# Antibody Fv variants against a MafI family immunity protein

The target is a MafI family immunity protein from Alteromonadales.

Target sequence: MSTTEKWKLISEELLAAYKLLPSDIKESDFGYSKEDFLHYLSVNELRLAMEELDGVMENNISPGVLFWEHMINAANLMNRPEHATKYERFKIAT

Starting Fv, numbered sequentially along each chain: VH: QVQLVQSGAEVKKPGSSVKVSCKASGGSFILHYISWVRQAPGQGLEYLGYILPIYDATRYNQKFKGRVTITADKSTSTAYMELSSLRSEDTAVYYCARLGDSPLAGDNRAYWGQGTMVTVSS VL: DVVMTQSPLSLPVTLGQPASISCRSSQSLVNNVGENLLYWFQQRPGQSPRRLIYKASNRDSGVPDRFSGSGSGTDFTLKISRVEAEDVGVYYCMQSYTSILTFGQGTKLEIK

Modelled complex:
Amino acid sequence: MSTTEKWKLISEELLAAYKLLPSDIKESDFGYSKEDFLHYLSVNELRLAMEELDGVMENNISPGVLFWEHMINAANLMNRPEHATKYERFKIAT
Amino acid sequence: QVQLVQSGAEVKKPGSSVKVSCKASGGSFILHYISWVRQAPGQGLEYLGYILPIYDATRYNQKFKGRVTITADKSTSTAYMELSSLRSEDTAVYYCARLGDSPLAGDNRAYWGQGTMVTVSS
Amino acid sequence: DVVMTQSPLSLPVTLGQPASISCRSSQSLVNNVGENLLYWFQQRPGQSPRRLIYKASNRDSGVPDRFSGSGSGTDFTLKISRVEAEDVGVYYCMQSYTSILTFGQGTKLEIK
């Protein structure tokens, strides 16, 4: 799989997770936002996009198992085992 | 062919508001950021903010602090920028533009509207 | 805010000679896949701006090959190999690393 094909798959997983967010989100204490996630995604800041999306949920109940599955898939595609482990824990706690 | 067509020139008094429209044709309106940029006479370009219409996602330059509101009507493929509490220093040409990549679409080409002159004078 | 600083602000050039415009950002514009989120626009007198270069070095379709962009991180350059009369106008750099985009001050290119 080419590097460009990999980035595209990562973006697709993160956007799929984004689409599962509830319509009303309690504000993040650290200023994470859906708008910054979309921007980071648009400029191929894939790590910052993933971290932003996970930060958006800090004061909110889990969006569900499928959301965390997409986040895990993105983390694995990015070779980020620390993130994948964190998201597995969130998925199990759901 | 994507085209951004803006509403006509406006003359406004200080303290009033202006709402400029930007109608998109020839492309996917809702999947692209629509940005607003202004240019005072003889000056450079200044970014106001954007909307991503499919999600109604907006961000505003804090310099304008609550005076700018950007909206979109998806059914007419039209974005709007409203600037309130107008001052003489708001006299400028206001542009709508597509300036970069979208998180949703592969087309990264840039397009600018023709500009709308807004004159604020007493 | 990411501050974009252009030099020179005024650039008188003899027809047929090269021109070079510098743009410096207050922070790195490199994303984590190695792209530089830096763009060059041309604004001819009385017209809307037009993008010339995207992601530091990629020429837009229809832009003459005498225009080239280079640089990385914080230091970027737009070059015109041989200036033509139609190149008169103001040139702006812009960054898209942050969600609030910022422009350089502009460089006014004139034929002397």

All structures here are computed models, and the outcomes drawn from them are predictions rather than measurements.

## Heavy-chain S102N

S102N is predicted to weaken binding relative to the starting design. In CDR-H3, S102 only grazes target S42. The asparagine candidate has no reliable pose, so contacts do not explain the loss.

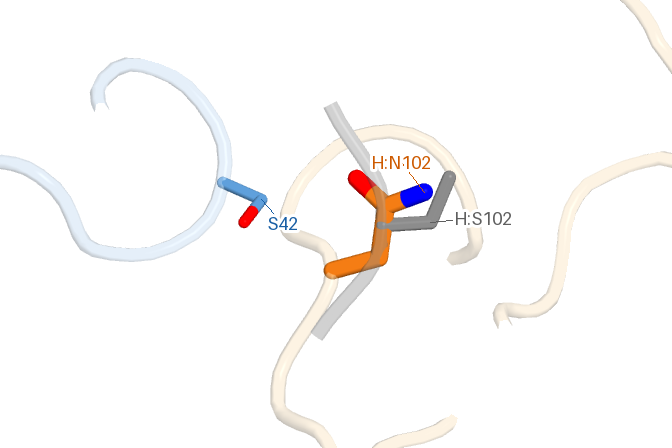
Heavy-chain S102N beside target S42, with the old side chain gray, the new one orange and the target blue. These views use one predicted model apiece and draw its polar contacts as dashes; the text counts only contacts that most of the models share.

## Heavy-chain Y33H / light-chain Y97W

Y33H/Y97W is predicted to destabilize the complex severely. Heavy-chain Y33 hydrogen-bonds to the backbone of target L38 and H39, while light-chain Y97 bonds to target E45. Neither replacement has tyrosine's hydroxyl, but the new pose is uncertain and either swap could be responsible.

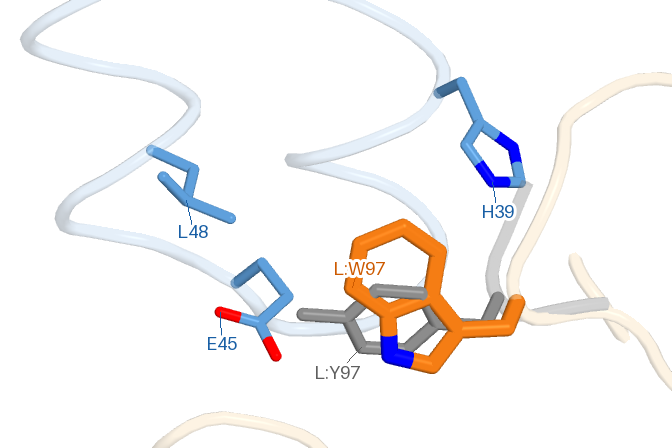
Light-chain Y97W with target H39, E45 and L48.

## Heavy-chain R59K / light-chain N32E

R59K/N32E is predicted to strengthen binding greatly, and both swaps are carried forward. In CDR-L1, E32 keeps asparagine's hydrogen bond to the target L46 backbone, adds one to the R47 backbone and packs against both residues. They begin a helix, where exposed backbone NH groups typically welcome a carboxylate, which may outweigh repulsion from nearby target E45.

Heavy-chain K59 retains the salt bridge to target D36 but loses arginine's contacts with target S33 and E35. This candidate does not separate the two swaps' effects.

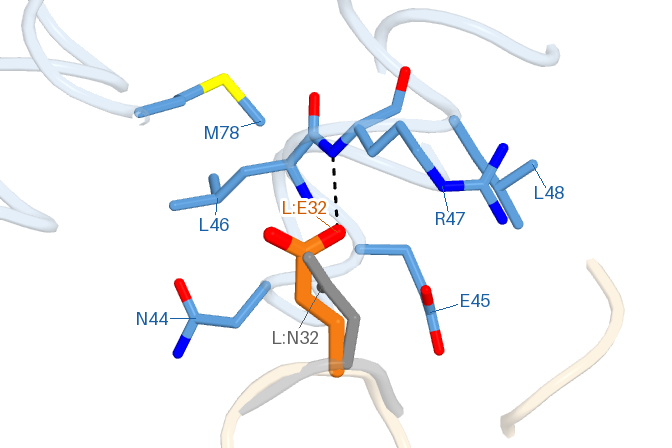
Light-chain N32E with target E45, L46 and R47.

## Light-chain E32D

E32D is predicted to be neutral, and E32 stays. The shorter acid no longer packs against target L46 and R47, yet still hydrogen-bonds to their backbone. This suggests that placing the carboxylate matters more than the extra packing.

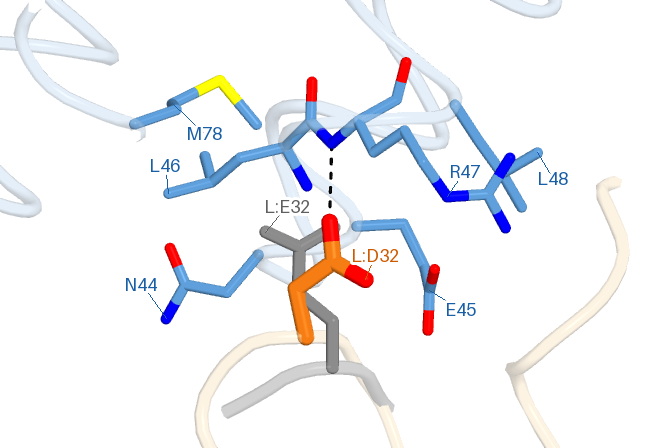
Light-chain E32D beside target E45, L46 and R47.

## Heavy-chain Y33F / light-chain E32N

Y33F/E32N is predicted to be highly deleterious. Heavy-chain F33 rests against target L38 but lacks the hydroxyl that bonded to the target backbone. Light-chain N32 gives up the charge, the bond to target R47 and the packing against L46 and R47. Both sites lose polar contacts, so both may contribute.

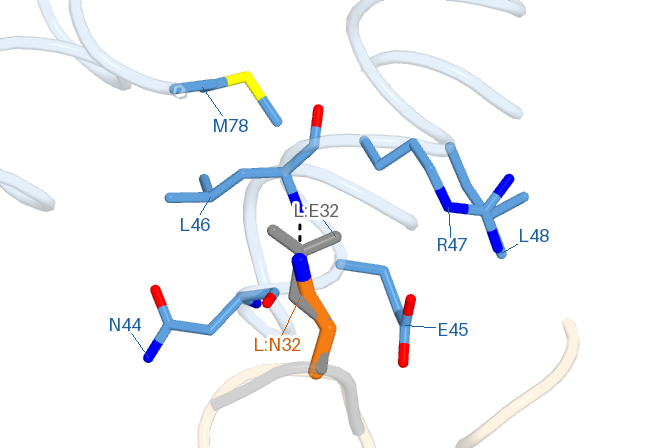
Light-chain E32N near target E45, L46 and R47.

## Heavy-chain T58Q/P103Y

For T58Q/P103Y, the predicted effect is neutral, and neither swap is kept. Heavy-chain position 58 only brushes target E35 either way. In CDR-H3, Y103 trades proline's packing against target L41 and S42 for contact with S42, V43 and N44, including a backbone-to-backbone bond with S42. Those gains may be offset as heavy-chain Y33 loses its bond to target H39, and light-chain E35 its bond to target N44.

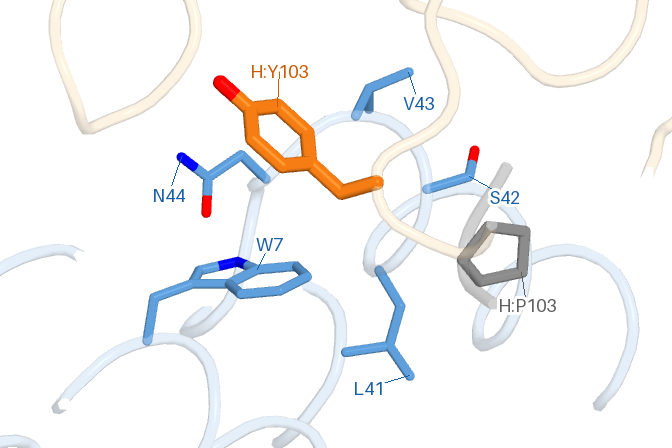
Heavy-chain P103Y with target L41 through N44, the old binder overlaid on the new pose.

## Light-chain N31P/L37G

Together, N31P/L37G is predicted to weaken binding sharply. Both original residues engage target V43, N31 by bonding to its backbone and L37 by packing. No dependable pose emerges, but proline cannot donate that hydrogen bond and glycine has no side chain to pack.

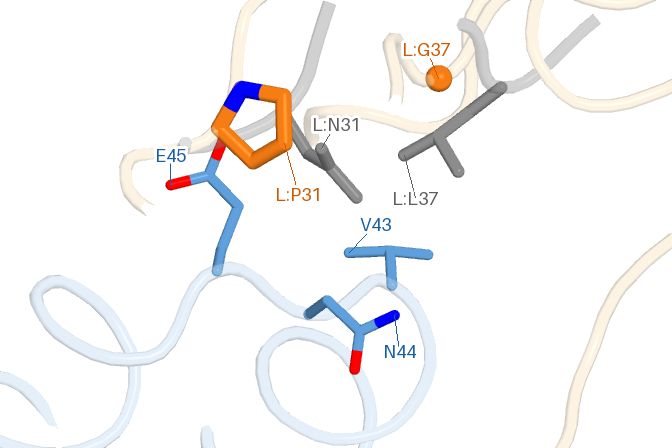
Light-chain N31P/L37G with target V43, N44 and E45.

## Heavy-chain P103Y / light-chain Y97K

P103Y/Y97K is predicted to destabilize the complex. Heavy-chain Y103 leaves proline's site at target L41 and S42 to lie against S11. Light-chain K97 forms a salt bridge with target E45, but its backbone bond to target H39 disappears, as does that of light-chain S99. Light-chain E32 also loses packing while gaining a salt bridge to target R80, suggesting a wider rearrangement.

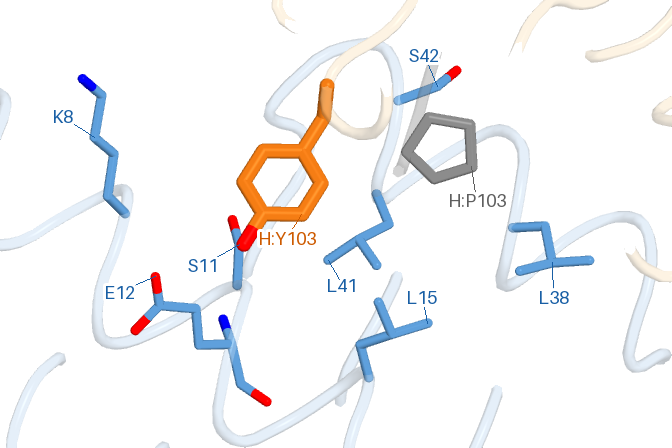
Heavy-chain P103Y with target S11, L41 and S42.

## Light-chain N31S

N31S is predicted to be deleterious. Serine still touches target E45 but loses the hydrogen bond to the V43 backbone, probably because it is too short. Neighboring light-chain E32 loses its hold on target L46, and its new salt bridges to target R47 and R80 apparently do not compensate.

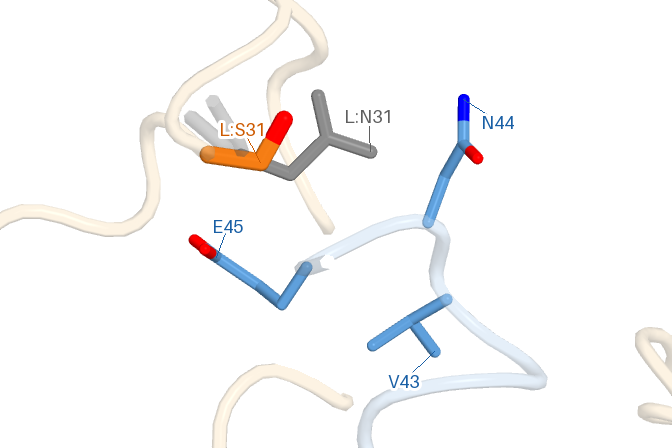
Light-chain N31S beside target V43, N44 and E45.

## Light-chain Y97K

On its own, Y97K is predicted to stabilize the complex, and it joins the best design so far. In CDR-L3, lysine replaces tyrosine's packing against target E45 with a salt bridge while keeping the backbone bond to target H39. Charge complementarity is the likely benefit. The result also implicates heavy-chain P103Y in the loss when the two were paired.

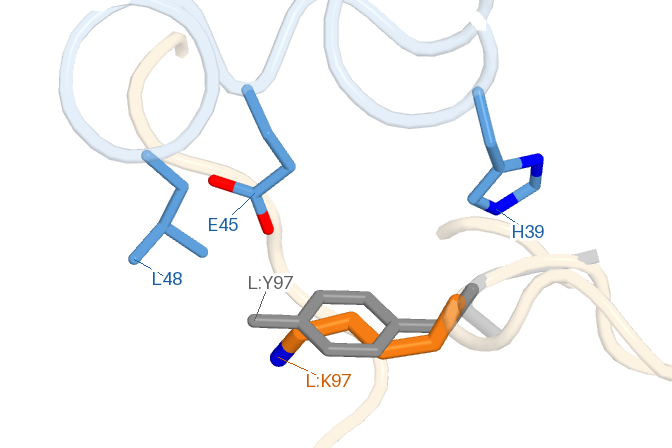
Light-chain Y97K with target H39, E45 and L48.

## Heavy-chain T58I/K59R

T58I/K59R is predicted to be beneficial, and both swaps are kept. Arginine, back in CDR-H2, forms salt bridges with target E35 and D36 and hydrogen-bonds to S33, whereas lysine reached only D36. Heavy-chain I58 remains marginal to the interface, and light-chain T98 and S99 each lose a hydrogen bond. The broad guanidinium group plausibly suits this acidic patch, though its effect is not isolated from that of I58.

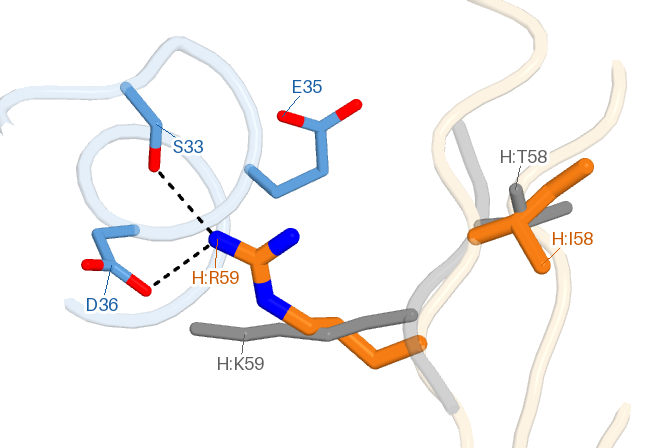
Heavy-chain T58I/K59R with target S33, E35 and D36.

## Light-chain E32I

E32I is predicted to weaken binding greatly. Isoleucine still packs against target E45, L46 and R47, but its side chain cannot hydrogen-bond to their backbone. The pose shifts, and light-chain K97 loses its bond to target H39. Packing alone appears insufficient here.

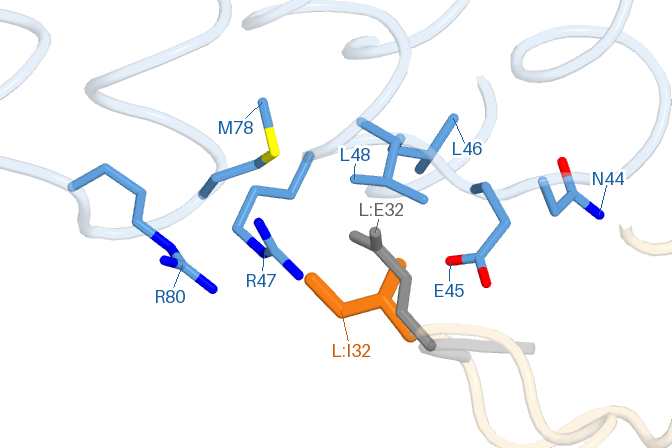
Light-chain E32I among target E45, L46, R47 and R80.

## Heavy-chain R59Y / light-chain V33R

With R59Y/V33R, the complex is predicted to be strongly destabilized. Heavy-chain Y59 removes the positive charge facing target E35 and D36. Light-chain R33 puts a long, charged side chain where valine sat against target W7 and N44. Either could be costly, but the pose is too uncertain to tell.

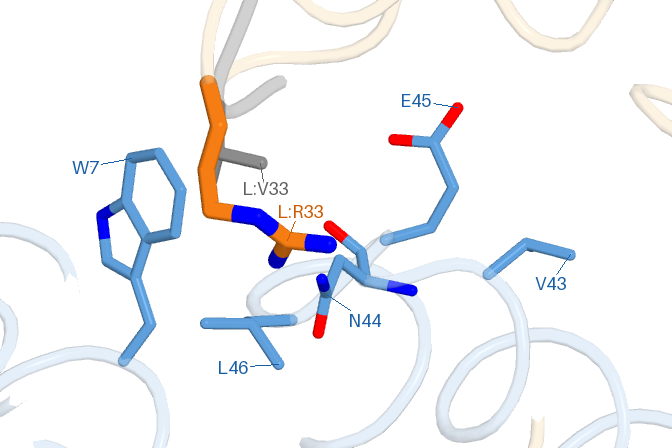
Light-chain V33R near target W7 and N44, overlaid on the earlier design's pose.

## Heavy-chain A57G / light-chain N31D

A57G/N31D is predicted to be very deleterious, and its pose is unresolved. Heavy-chain A57 makes only glancing contact with target E35 and L38. At light-chain position 31, aspartate would remove the donor to the target V43 backbone and bring negative charge beside target E45. Added flexibility from glycine could also play a part.

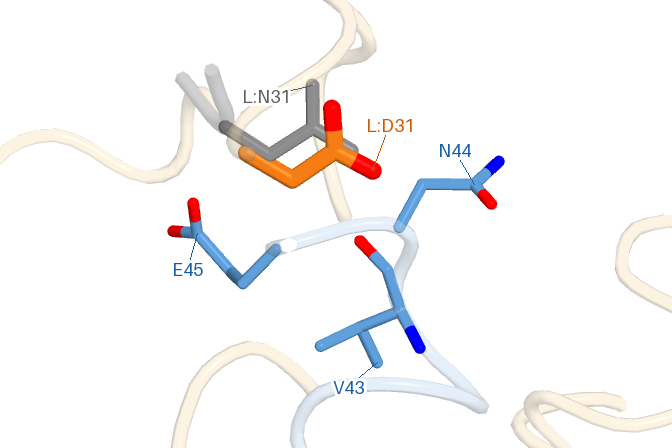
Light-chain N31D with target V43, N44 and E45, placed on the earlier design's pose.

## Heavy-chain A57R/D101Y

A57R/D101Y is predicted to weaken binding substantially. Both original residues are peripheral, A57 near target E35 and L38, and D101 near target S42. The bulkier replacements might crowd the interface or reshape their loops, but there is no trustworthy pose to show why the candidate suffers.

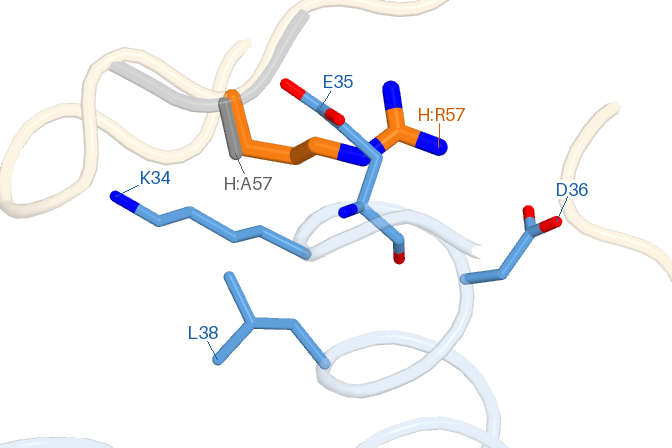
Heavy-chain A57R near target E35, D36 and L38, superposed on the earlier design's pose.

## Heavy-chain S102V / light-chain E32Q

S102V/E32Q is predicted to destabilize the complex greatly. Light-chain Q32 keeps the bonds to the target L46 and R47 backbone, though a neutral amide probably makes them less strongly. Heavy-chain V102 finds no stable contact, and adjacent P103 loses its packing against target L38 and L41. The missing charge therefore cannot be singled out.

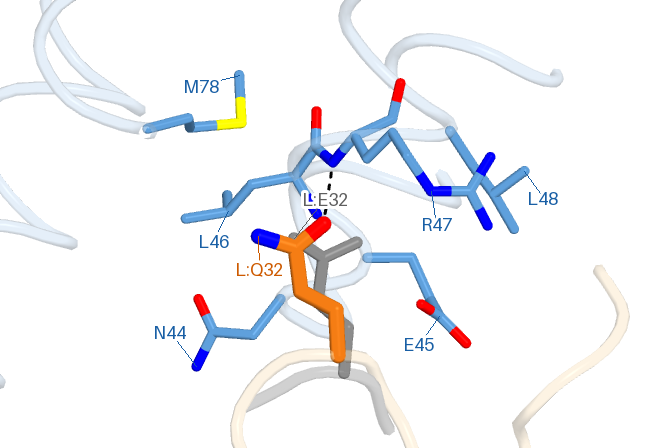
Light-chain E32Q with target E45, L46 and R47.

## Heavy-chain S102D / light-chain E32Y

The S102D/E32Y candidate is predicted to be strongly deleterious. Light-chain Y32 extends its packing to target M78 but forfeits the bonds to the L46 and R47 backbone. Heavy-chain D102 only skims target S42, as serine did, while heavy-chain P103 again loses target L38 and L41. Both loops may share the cost.

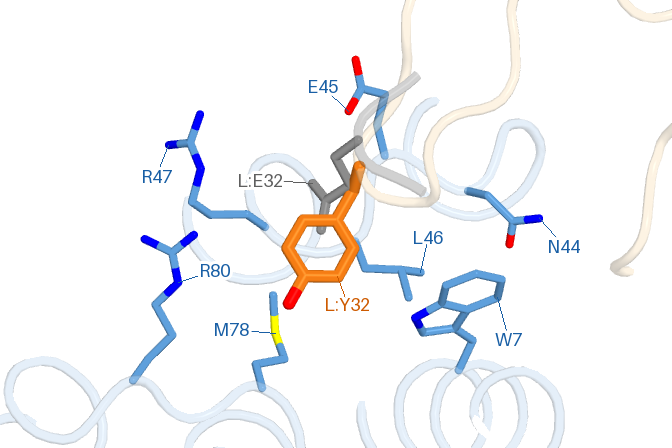
Light-chain E32Y with target E45, L46, R47 and M78.

## Light-chain E32V

E32V is predicted to weaken binding severely. The model cannot place this candidate with confidence, but valine, like isoleucine, has no side-chain acceptor to replace glutamate's bonds to the target L46 and R47 backbone.

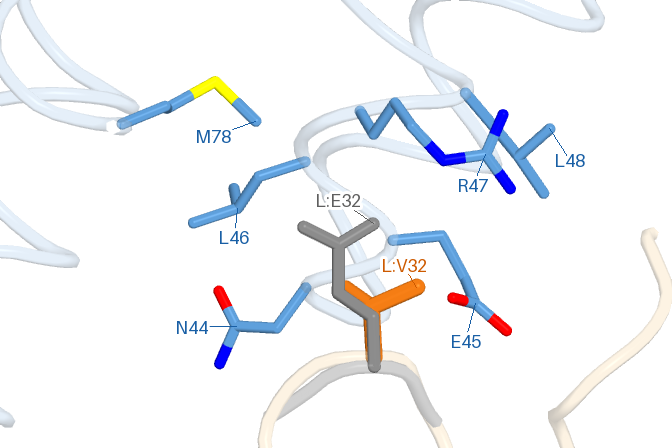
Light-chain E32V near target E45, L46 and R47, overlaid on the earlier design's pose.

## Heavy-chain T58I / light-chain N32E/Y97K

The best design overall carries heavy-chain T58I and light-chain N32E/Y97K, with heavy-chain R59 as at the start. It is predicted to bind far more strongly than the starting design, and its interface is modeled with confidence.

Final sequence: VH: QVQLVQSGAEVKKPGSSVKVSCKASGGSFILHYISWVRQAPGQGLEYLGYILPIYDAIRYNQKFKGRVTITADKSTSTAYMELSSLRSEDTAVYYCARLGDSPLAGDNRAYWGQGTMVTVSS VL: DVVMTQSPLSLPVTLGQPASISCRSSQSLVNEVGENLLYWFQQRPGQSPRRLIYKASNRDSGVPDRFSGSGSGTDFTLKISRVEAEDVGVYYCMQSKTSILTFGQGTKLEIK

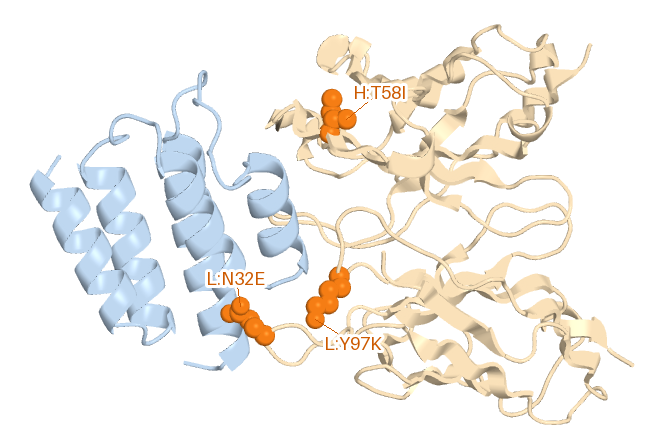
The final complex, with the target pale blue, the binder pale orange and side chains that differ from the start as orange spheres.

## What the predictions favor

The clearest preference is for an acid, glutamate or aspartate, at light-chain position 32, facing the backbone of target L46 and R47. Next to it, the predictions favor light-chain N31 as a donor to the target V43 backbone. Lysine is preferred over tyrosine at light-chain position 97, although its salt bridge to target E45 does not persist in the final model. Heavy-chain R59, favored together with I58, meets target E35 and D36.

The remaining core contacts come from heavy-chain Y33, whose hydroxyl reaches the target H39 backbone, and from nonpolar packing. Heavy-chain Y55, P103 and L104 cover target L15, Y18, L38 and L41, while light-chain V33 and L37 meet target W7 and V43. None of these binder positions is swapped alone, so their requirements are less certain.

The predictions disfavor hydrophobic residues at light-chain position 32, serine at light-chain position 31 and asparagine at heavy-chain position 102. Added bulk in CDR-H3 brings no predicted gain in any candidate, and trading hydrogen bonds to the target backbone for extra packing or salt bridges does not appear to pay.